The target was methylated-DNA--protein-cysteine methyltransferase.

Target sequence: MTLAGHRTHTVVDSPVGPLTLVAAGGTLAGLYMRRQRHRPPEETFGEPDPEPFTEVVEQLRAYFDGRLTAFELPMVFDGTPFQRRVWAALRDIPYGETITYGQLADRIGQPGAARAVGLANGKNPIGIIVPCHRVVGSTGHLTGYGGGLATKQQLLDLERGVAGACLF

Starting minibinder sequence: QAALRNFSPRQRRRFYRLARNFRRASAFYRRSLRRRKSSGEEGREEFRSAIRWWRRRARELRRAMRRLLRSAQ

Backbone model:
Amino acid sequence: MTLAGHRTHTVVDSPVGPLTLVAAGGTLAGLYMRRQRHRPPEETFGEPDPEPFTEVVEQLRAYFDGRLTAFELPMVFDGTPFQRRVWAALRDIPYGETITYGQLADRIGQPGAARAVGLANGKNPIGIIVPCHRVVGSTGHLTGYGGGLATKQQLLDLERGVAGACLF
Amino acid sequence: QAALRNFSPRQRRRFYRLARNFRRASAFYRRSLRRRKSSGEEGREEFRSAIRWWRRRARELRRAMRRLLRSAQ
């Protein structure tokens, strides 16, 4: 048991709806959309306090305005070793690019594990900032769309720009 | 139009930044409307936040551009 039980949160508006930011010991630990698969219960978010999130909010604003292509933020992840390997590999996918679940499985040294990778991708605790939306499937699995398909599409459109015809 | 000629280099750069951002927000607004239409069925309410956000952002940027033009008179 750690002092990580000290949690705070804030809610900010965005083009994909309200975002709940959660910090553990002052370090970003969660970003959740209102309608998100695997969203933790509200009582786990701790007390409302915007102060730990000043830099997070500034970078999110820059991201939505098209001024920021890579987040530089301290983060803490609560997950299994496999989950943490998947989430770490997500951070290496460049802005405006996508890879498949199979490619992500290859990158973590576990070819053929696309289904397990998809499940871990869908449980990403820090959406947008850890870019699970940049992983796409040709397999028909919907695991990995924690924030929903519409939100995923909007984030991809934003990163490719309005002329993002190259996405489709 | 005369206001644009009266801009300092800093004001001109700011105006062009606002205009680019306005065009960007307007384009995302229109794309969000198209995506909602092409969805065509229940459960497409998820584009509502984007439509509202980008419309508001475009209006904010238009107002900022108008204020800058007025300040150069």
């Amino acid at each position: 048991m750690t002092l990580a039980g000290h949690r705070t949160h804030t809610v900010v508006d965005s083009p994909v709806g309200p975002l709940t930011l959660v910090a553990a010991g002052g370090t970003l630990a969660g970003l959740y959309m209102r309608r998100q698969r695997h969203r933790p219960p509200e009582e786990t978010f701790g007390e409302p306090d915007p102060e730990p999130f000043t830099e997070v909010v500034e970078q999110l604003r820059a991201y939505f305005d098209g001024r920021l292509t890579a987040f530089e933020l301290p983060m803490v992840f609560d997950g299994t070793p496999f989950q943490r390997r998947v989430w770490a590999a997500l951070r290496d996918i460049p802005y405006g690019e996508t890879i498949t679940y199979g490619q992500l499985a290859d990158r973590i040294g576990q070819p053929g594990a696309a289904r397990a990778v998809g499940l871990a991708n869908g449980k990403n605790p820090i959406g947008i900032i850890v870019p699970c939306h940049r992983v796409v499937g040709s397999t028909g699995h919907l695991t990995g769309y924690g924030g929903g398909l519409a939100t995923k599409q909007q984030l991809l459109d934003l990163e490719r720009g309005v002329a993002g015809a190259c996405l489709f | 139009q005369a206001a644009l000629r009266n801009f300092s280099p800093r004001q001109r750069r700011r105006f062009y930044r606002l205009a680019r951002n306005f065009r960007r927000a307007s384009a995302f607004y229109r794309r969000s409307l198209r995506r909602r239409k092409s969805s065509g069925e229940e459960g497409r309410e998820e584009f509502r936040s984007a439509i509202r956000w980008w419309r508001r952002r475009a209006r904010e940027l238009r107002r900022a551009m108008r204020r800058l033009l007025r300040s150069a008179q």

All structures and outcomes here were predicted by a model, and real binding may differ.

The first step put methionine in place of the binder's Trp53 and histidine in place of its Arg56, both on helix 3. Predicted binding was far weaker. Trp53 had rested against the target's Asp13, Ser14 and Pro15, and Arg56 had formed a salt bridge with that aspartate. The variant could not be placed reliably, perhaps because it gave up a broad ring and a positive charge together. The starting sequence remained the working design.

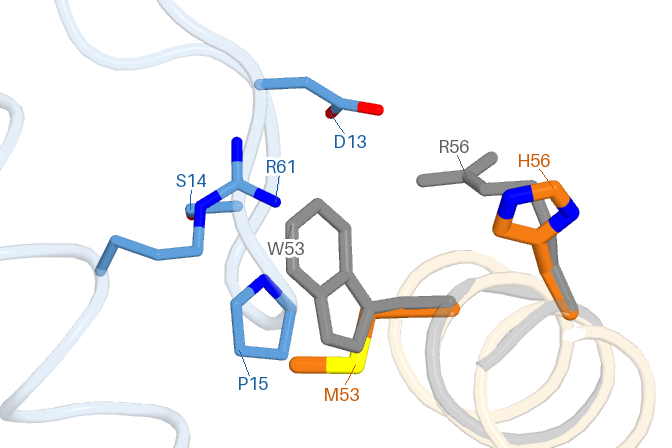
Methionine in place of Trp53 and histidine in place of Arg56, overlaid on the earlier pose, with old side chains gray, new ones orange, and target Asp13, Ser14 and Pro15 blue. Each close-up shows one of several predicted models, with close polar atoms joined by dashes; some don't hold up in repeat predictions, and the text doesn't count them.

With isoleucine in place of Ala50 and glutamine in place of Trp53, predicted binding was again much weaker. Ala50 had shared a backbone hydrogen bond with the target's Pro15. Now the binder sat differently, with Gln53 against target Pro74 and Met75, and Ile50 grazing target Thr27 and Val76. Either mutation could have dislodged it, and neither was kept.

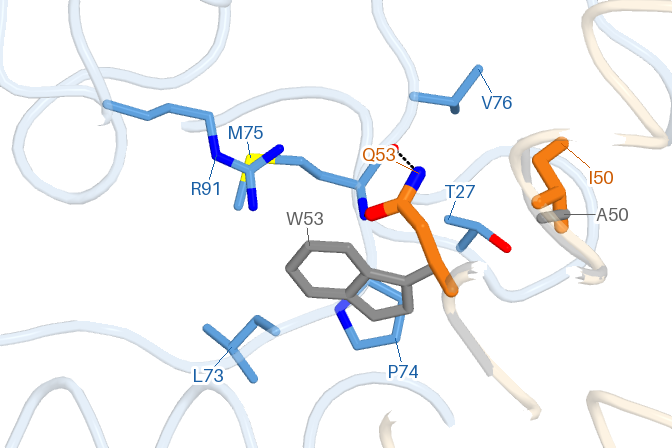
Isoleucine in place of Ala50 and glutamine in place of Trp53 near target Thr27, Pro74, Met75 and Val76, with the old binder overlaid on the new pose.

Next came tyrosine in place of the binder's Arg35, on helix 2, and tryptophan in place of Phe47, on helix 3. Predicted binding became stronger. The arginine's salt bridge to target Asp157 gave way to hydrogen bonds from tyrosine to both Asp157 and Gln153. Tryptophan covered target Ala150 and Gln154, as phenylalanine had, and its larger ring also reached Gln153. Elsewhere, binder Glu46 gained a salt bridge to the target's own Arg35. Both mutations may have helped, and both entered the working design.

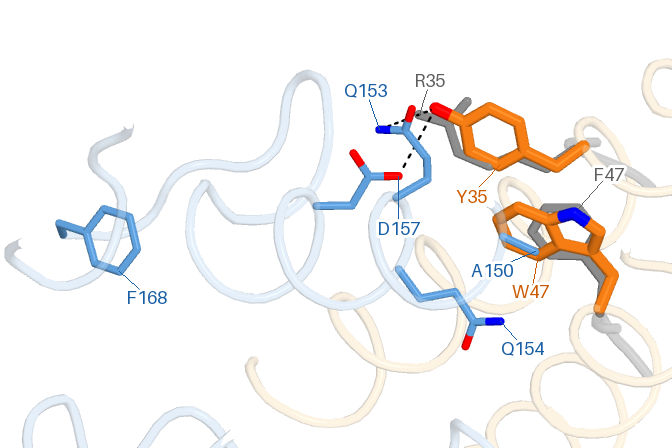
Tyrosine in place of Arg35 and tryptophan in place of Phe47, with target Ala150, Gln153, Gln154 and Asp157.

Alanine in place of Arg30, with phenylalanine in place of Glu46, made predicted binding weaker. Position 30, on helix 2, had no lasting contact either way. On helix 3, phenylalanine lay against target Ala150 and Thr151, but the salt bridge to target Arg35 and a backbone hydrogen bond to Gln154 were gone, and the pose shifted. The new packing apparently did not repay those losses, and the pair was dropped.

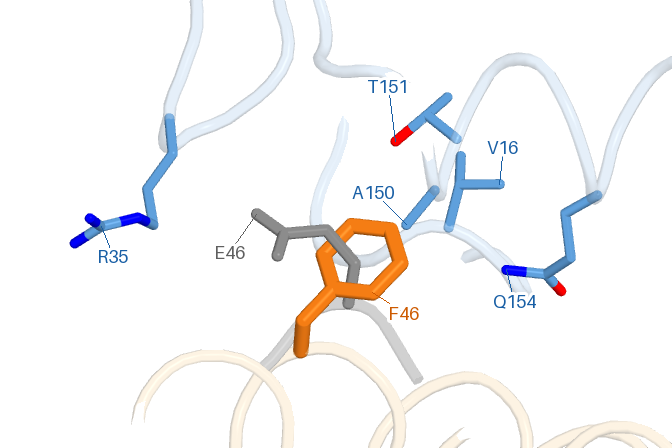
Phenylalanine in place of Glu46, with target Arg35, Ala150, Thr151 and Gln154.

Predicted binding was also weaker with phenylalanine in place of Arg20 and tyrosine in place of Glu46. Neither residue at position 20 held on to the target. Tyrosine made hydrogen bonds to target Thr151 and Gln154, yet the salt bridge was again missing, and the shifted pose brought binder Arg57 near the target's Arg67, two positive charges together. The working design stood.

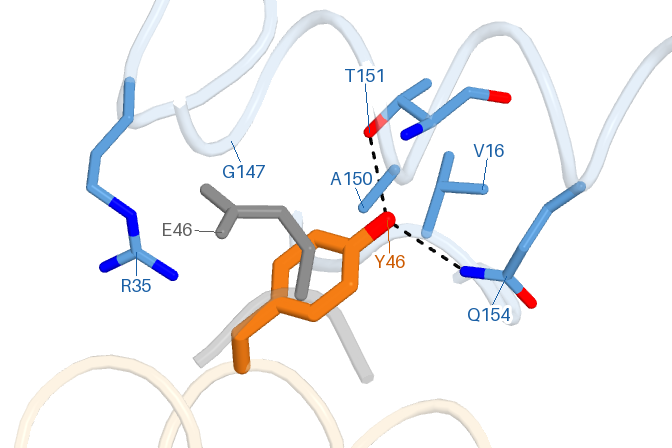
Tyrosine in place of Glu46, beside target Arg35, Ala150, Thr151 and Gln154.

The following step put lysine in place of Glu46 and glycine in place of Ser49, and predicted binding was far weaker. Lysine traded the salt bridge with target Arg35 for a hydrogen bond to Thr151. Position 49 still only brushed target Pro15, but binder Ala50 lost its backbone bond to that proline. The reversed charge could have been responsible, as could glycine's tendency to loosen a helix. Both were discarded.

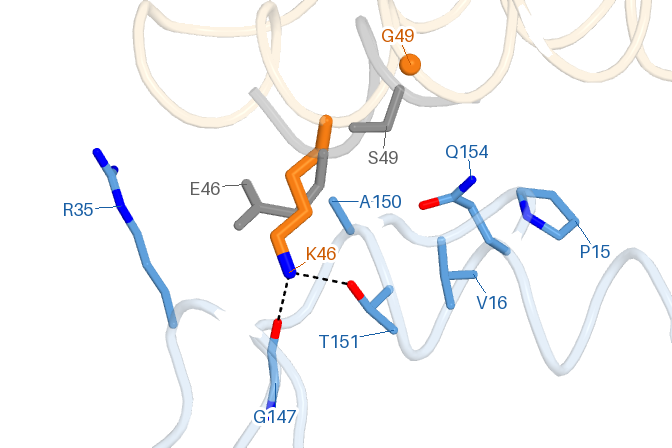
Lysine in place of Glu46 and glycine in place of Ser49, with target Pro15, Arg35 and Thr151.

Lysine in place of Arg20 and arginine in place of Phe28, both on helix 2, gave much weaker predicted binding. Position 20 again made no stable contact. Phe28 had covered the target's Asp157, Leu158 and Val162. Arginine retained only Leu158 and bonded to the backbone of target Phe64, while binder Arg24 lost its own bond there. A charged group probably suited this largely hydrophobic patch poorly, and the pair was set aside.

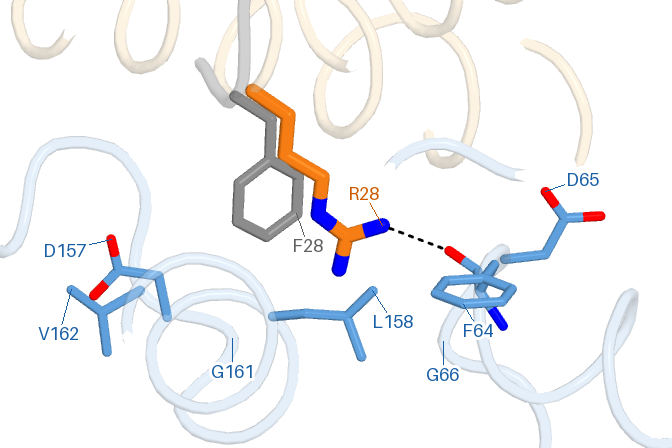
Arginine in place of Phe28, among target Phe64, Asp157, Leu158 and Val162.

Then came isoleucine in place of Asn21 and histidine in place of Ser49, and predicted binding was stronger. On helix 2, Asn21 had lacked a steady partner, whereas isoleucine leaned on the target's Asp65 and Arg67. Serine had only skimmed the target loop from Pro15 to Gly17. Histidine, a ring with polar nitrogens, packed against that loop and hydrogen-bonded to target Asp13 and the backbone of Ser14. Engaging two underused positions seemingly outweighed the backbone hydrogen bonds lost at binder Glu46 and Ala50, though the credit could not be divided. Both mutations joined the working design.

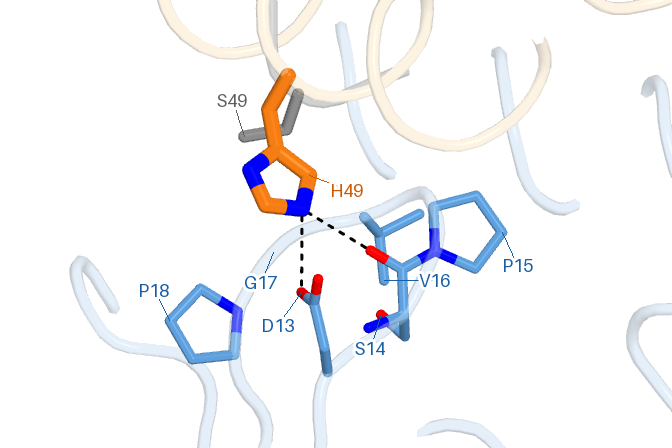
Histidine in place of Ser49, along the target stretch from Asp13 to Pro18.

Valine in place of Arg31 and phenylalanine in place of Glu45 left predicted binding about the same. On helix 2, the salt bridge to target Asp157 disappeared, with valine scarcely reaching that residue. On helix 3, phenylalanine settled against target Arg35, which glutamate had only grazed. Loss and gain may have cancelled, or both may have been small. Neither mutation was adopted.

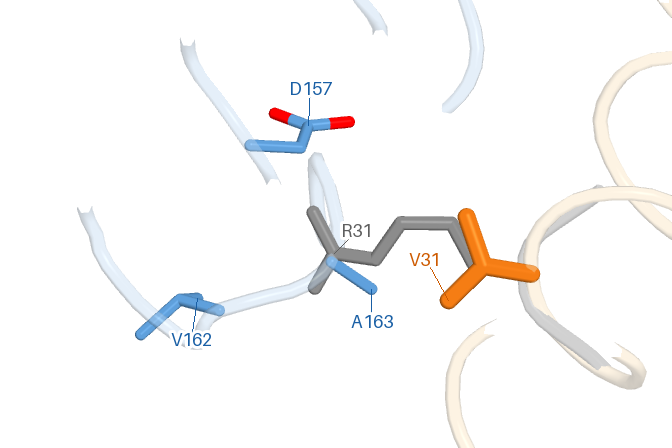
Valine in place of Arg31, near target Asp157, Val162 and Ala163.

Predicted binding hardly moved with lysine in place of Arg17 and leucine in place of Phe28. Arg17 had made no regular contact, and the lysine sat near the target's similarly charged Arg67. Leucine covered target Asp157 and Leu158 just as phenylalanine had, suggesting that this position needed a hydrophobic side chain more than a ring. The working design was unchanged.

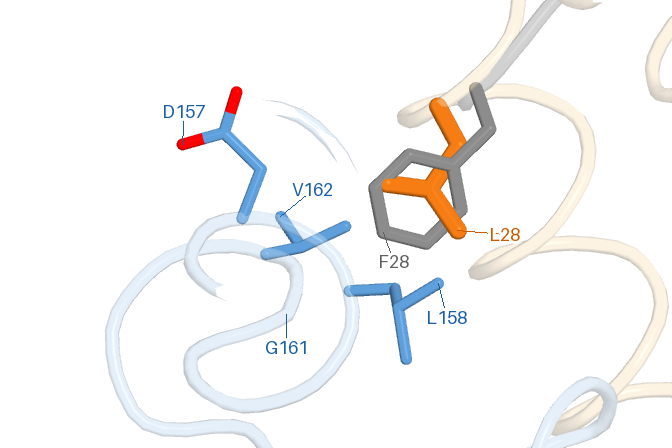
Leucine in place of Phe28, with target Asp157, Leu158 and Val162.

With glutamine in place of Ala50 and tyrosine in place of Arg56, predicted binding was far weaker. Alanine had sat lightly against target Pro15 and Gln154, and arginine had paired with target Asp13. No dependable pose emerged, so there were no new contacts to explain the result, and the pair was rejected.

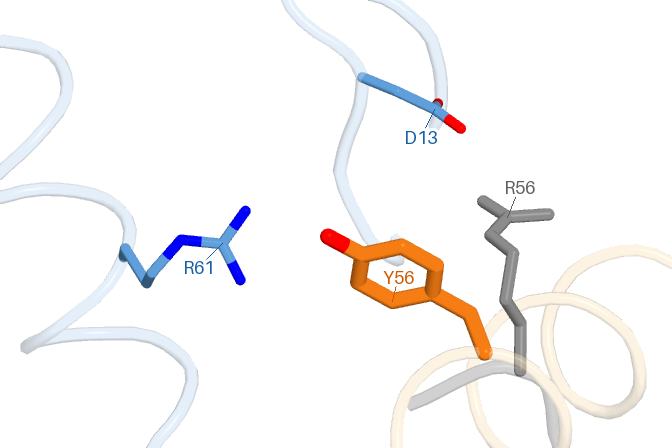
Tyrosine in place of Arg56, overlaid on the earlier pose beside target Asp13 and Arg61.

At the same positions, leucine in place of Ala50 and asparagine in place of Arg56 made little difference to predicted binding. Leucine packed more fully against target Pro15 and Gln154. Asparagine let go of target Asp13, but binder Arg52 took over the salt bridge, which may have cushioned the loss. Binder Tyr35 also lost its hydrogen bonds. These mutations were not carried forward.

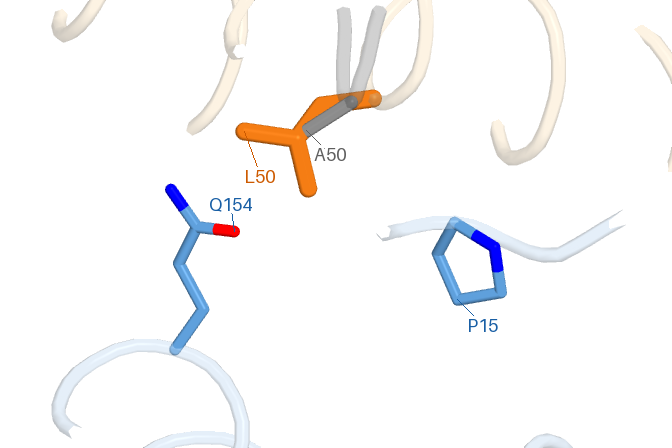
Leucine in place of Ala50, with target Pro15 and Gln154.

On helix 2, asparagine in place of Arg23 and valine in place of Arg24 kept predicted binding roughly level. Position 23 lost its contact with target Phe168. Arg24 had hydrogen-bonded to the backbones of target Phe64 and Leu158, whereas valine rested on Leu167. Those bonds therefore appeared replaceable, but the working design kept both arginines.

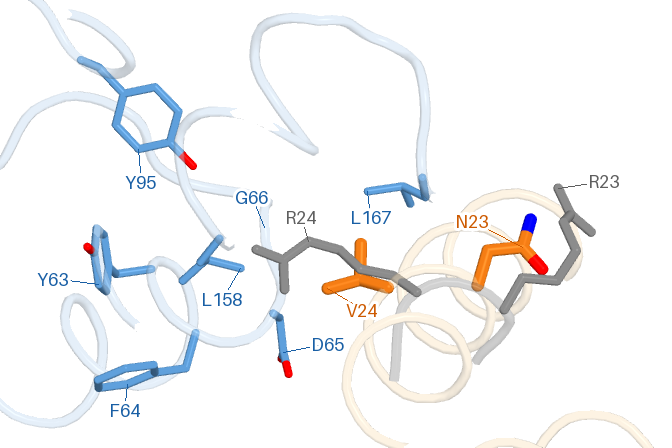
Asparagine in place of Arg23 and valine in place of Arg24, with target Phe64, Asp65, Leu158 and Leu167.

Glutamate in place of Ala27 came with valine in place of Ala50, and predicted binding was much weaker. Ala27, on helix 2, had been out of steady contact, and glutamate just reached target Val162. Valine pressed on target Gln154, while binder Tyr35 lost its hold on Gln153. Since leucine had been tolerated at position 50, even with losses at Tyr35, neither size nor these contacts explained the drop. Valine, like isoleucine, branches next to the backbone and may have fitted the helix poorly, but the glutamate could also have hurt. Neither was retained.

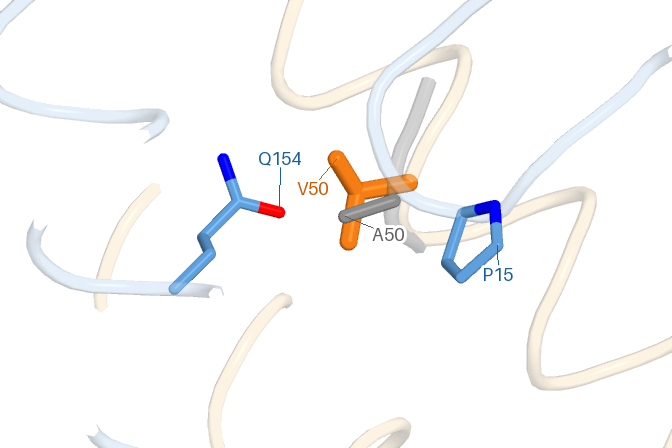
Valine in place of Ala50, beside target Pro15 and Gln154.

Aspartate in place of His49, together with tyrosine in place of Arg56, made predicted binding far weaker. Both original residues had bonded to the target's Asp13, and the variant had no trustworthy pose. Plausibly, removing both partners and setting another negative charge nearby left that aspartate repelling the binder. The working design stayed as it was.

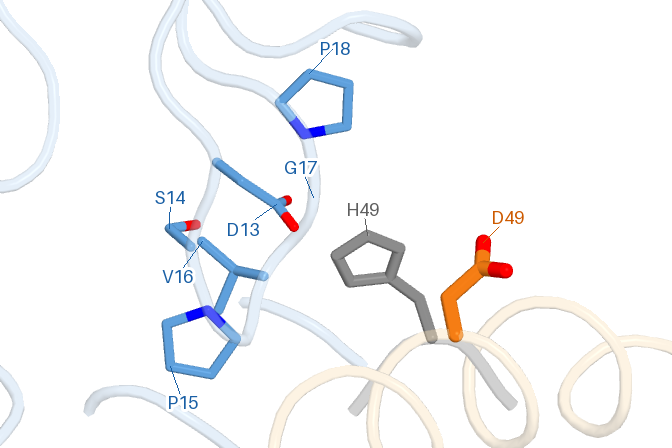
Aspartate in place of His49, overlaid on the earlier pose along target Asp13 to Pro18.

Predicted binding was essentially unchanged with aspartate in place of Glu46 and aspartate in place of Glu60. At position 46, the shorter acid kept the contact with target Ala150 and formed a salt bridge to target Arg35, as glutamate had in an earlier working design. Position 60, further along helix 3, lost only a faint contact with target Arg61. This pair was not taken up.

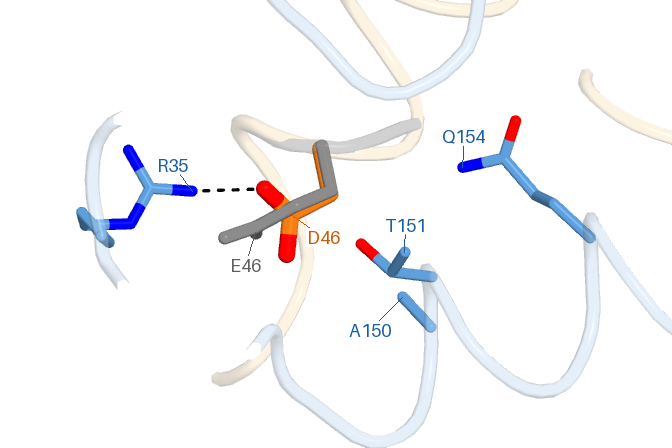
Aspartate in place of Glu46, with target Arg35, Ala150, Thr151 and Gln154.

The best design overall thus carried isoleucine in place of Asn21, tyrosine in place of Arg35, tryptophan in place of Phe47 and histidine in place of Ser49. Its predicted binding was stronger than at the start, and its interface was modelled with confidence.

Final sequence: QAALRNFSPRQRRRFYRLARIFRRASAFYRRSLRYRKSSGEEGREEWRHAIRWWRRRARELRRAMRRLLRSAQ

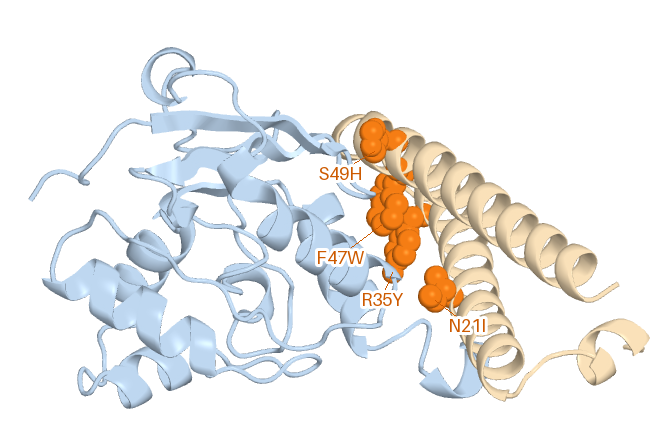
The whole final complex, with the target pale blue, the binder pale orange, and side chains that differ from the start as orange spheres.

So what did this target want from a binder? On helix 3, the predictions favored rings around the target's Pro15, supplied by His49, Trp53 and Trp54, and hydrogen-bonding or positive partners for target Asp13, supplied by His49 and Arg56. Along the target helix from Ala150 to Leu158, they favored a large aromatic at binder position 47, a hydrogen-bonding ring at 35, and phenylalanine or leucine at 28. They also favored an acid at 46, near the target's Arg35, and isoleucine at 21, against its Asp65 and Arg67. The binder's arginines at 23, 24 and 31 appeared more negotiable.

The predictions went against replacing Trp53 with methionine or glutamine, and against arginine at 28, an aromatic or lysine at 46, glycine or aspartate at 49, valine, isoleucine or glutamine at 50, and histidine or tyrosine at 56. Because every mutation came with a partner, each of these preferences remained an inference from paired changes.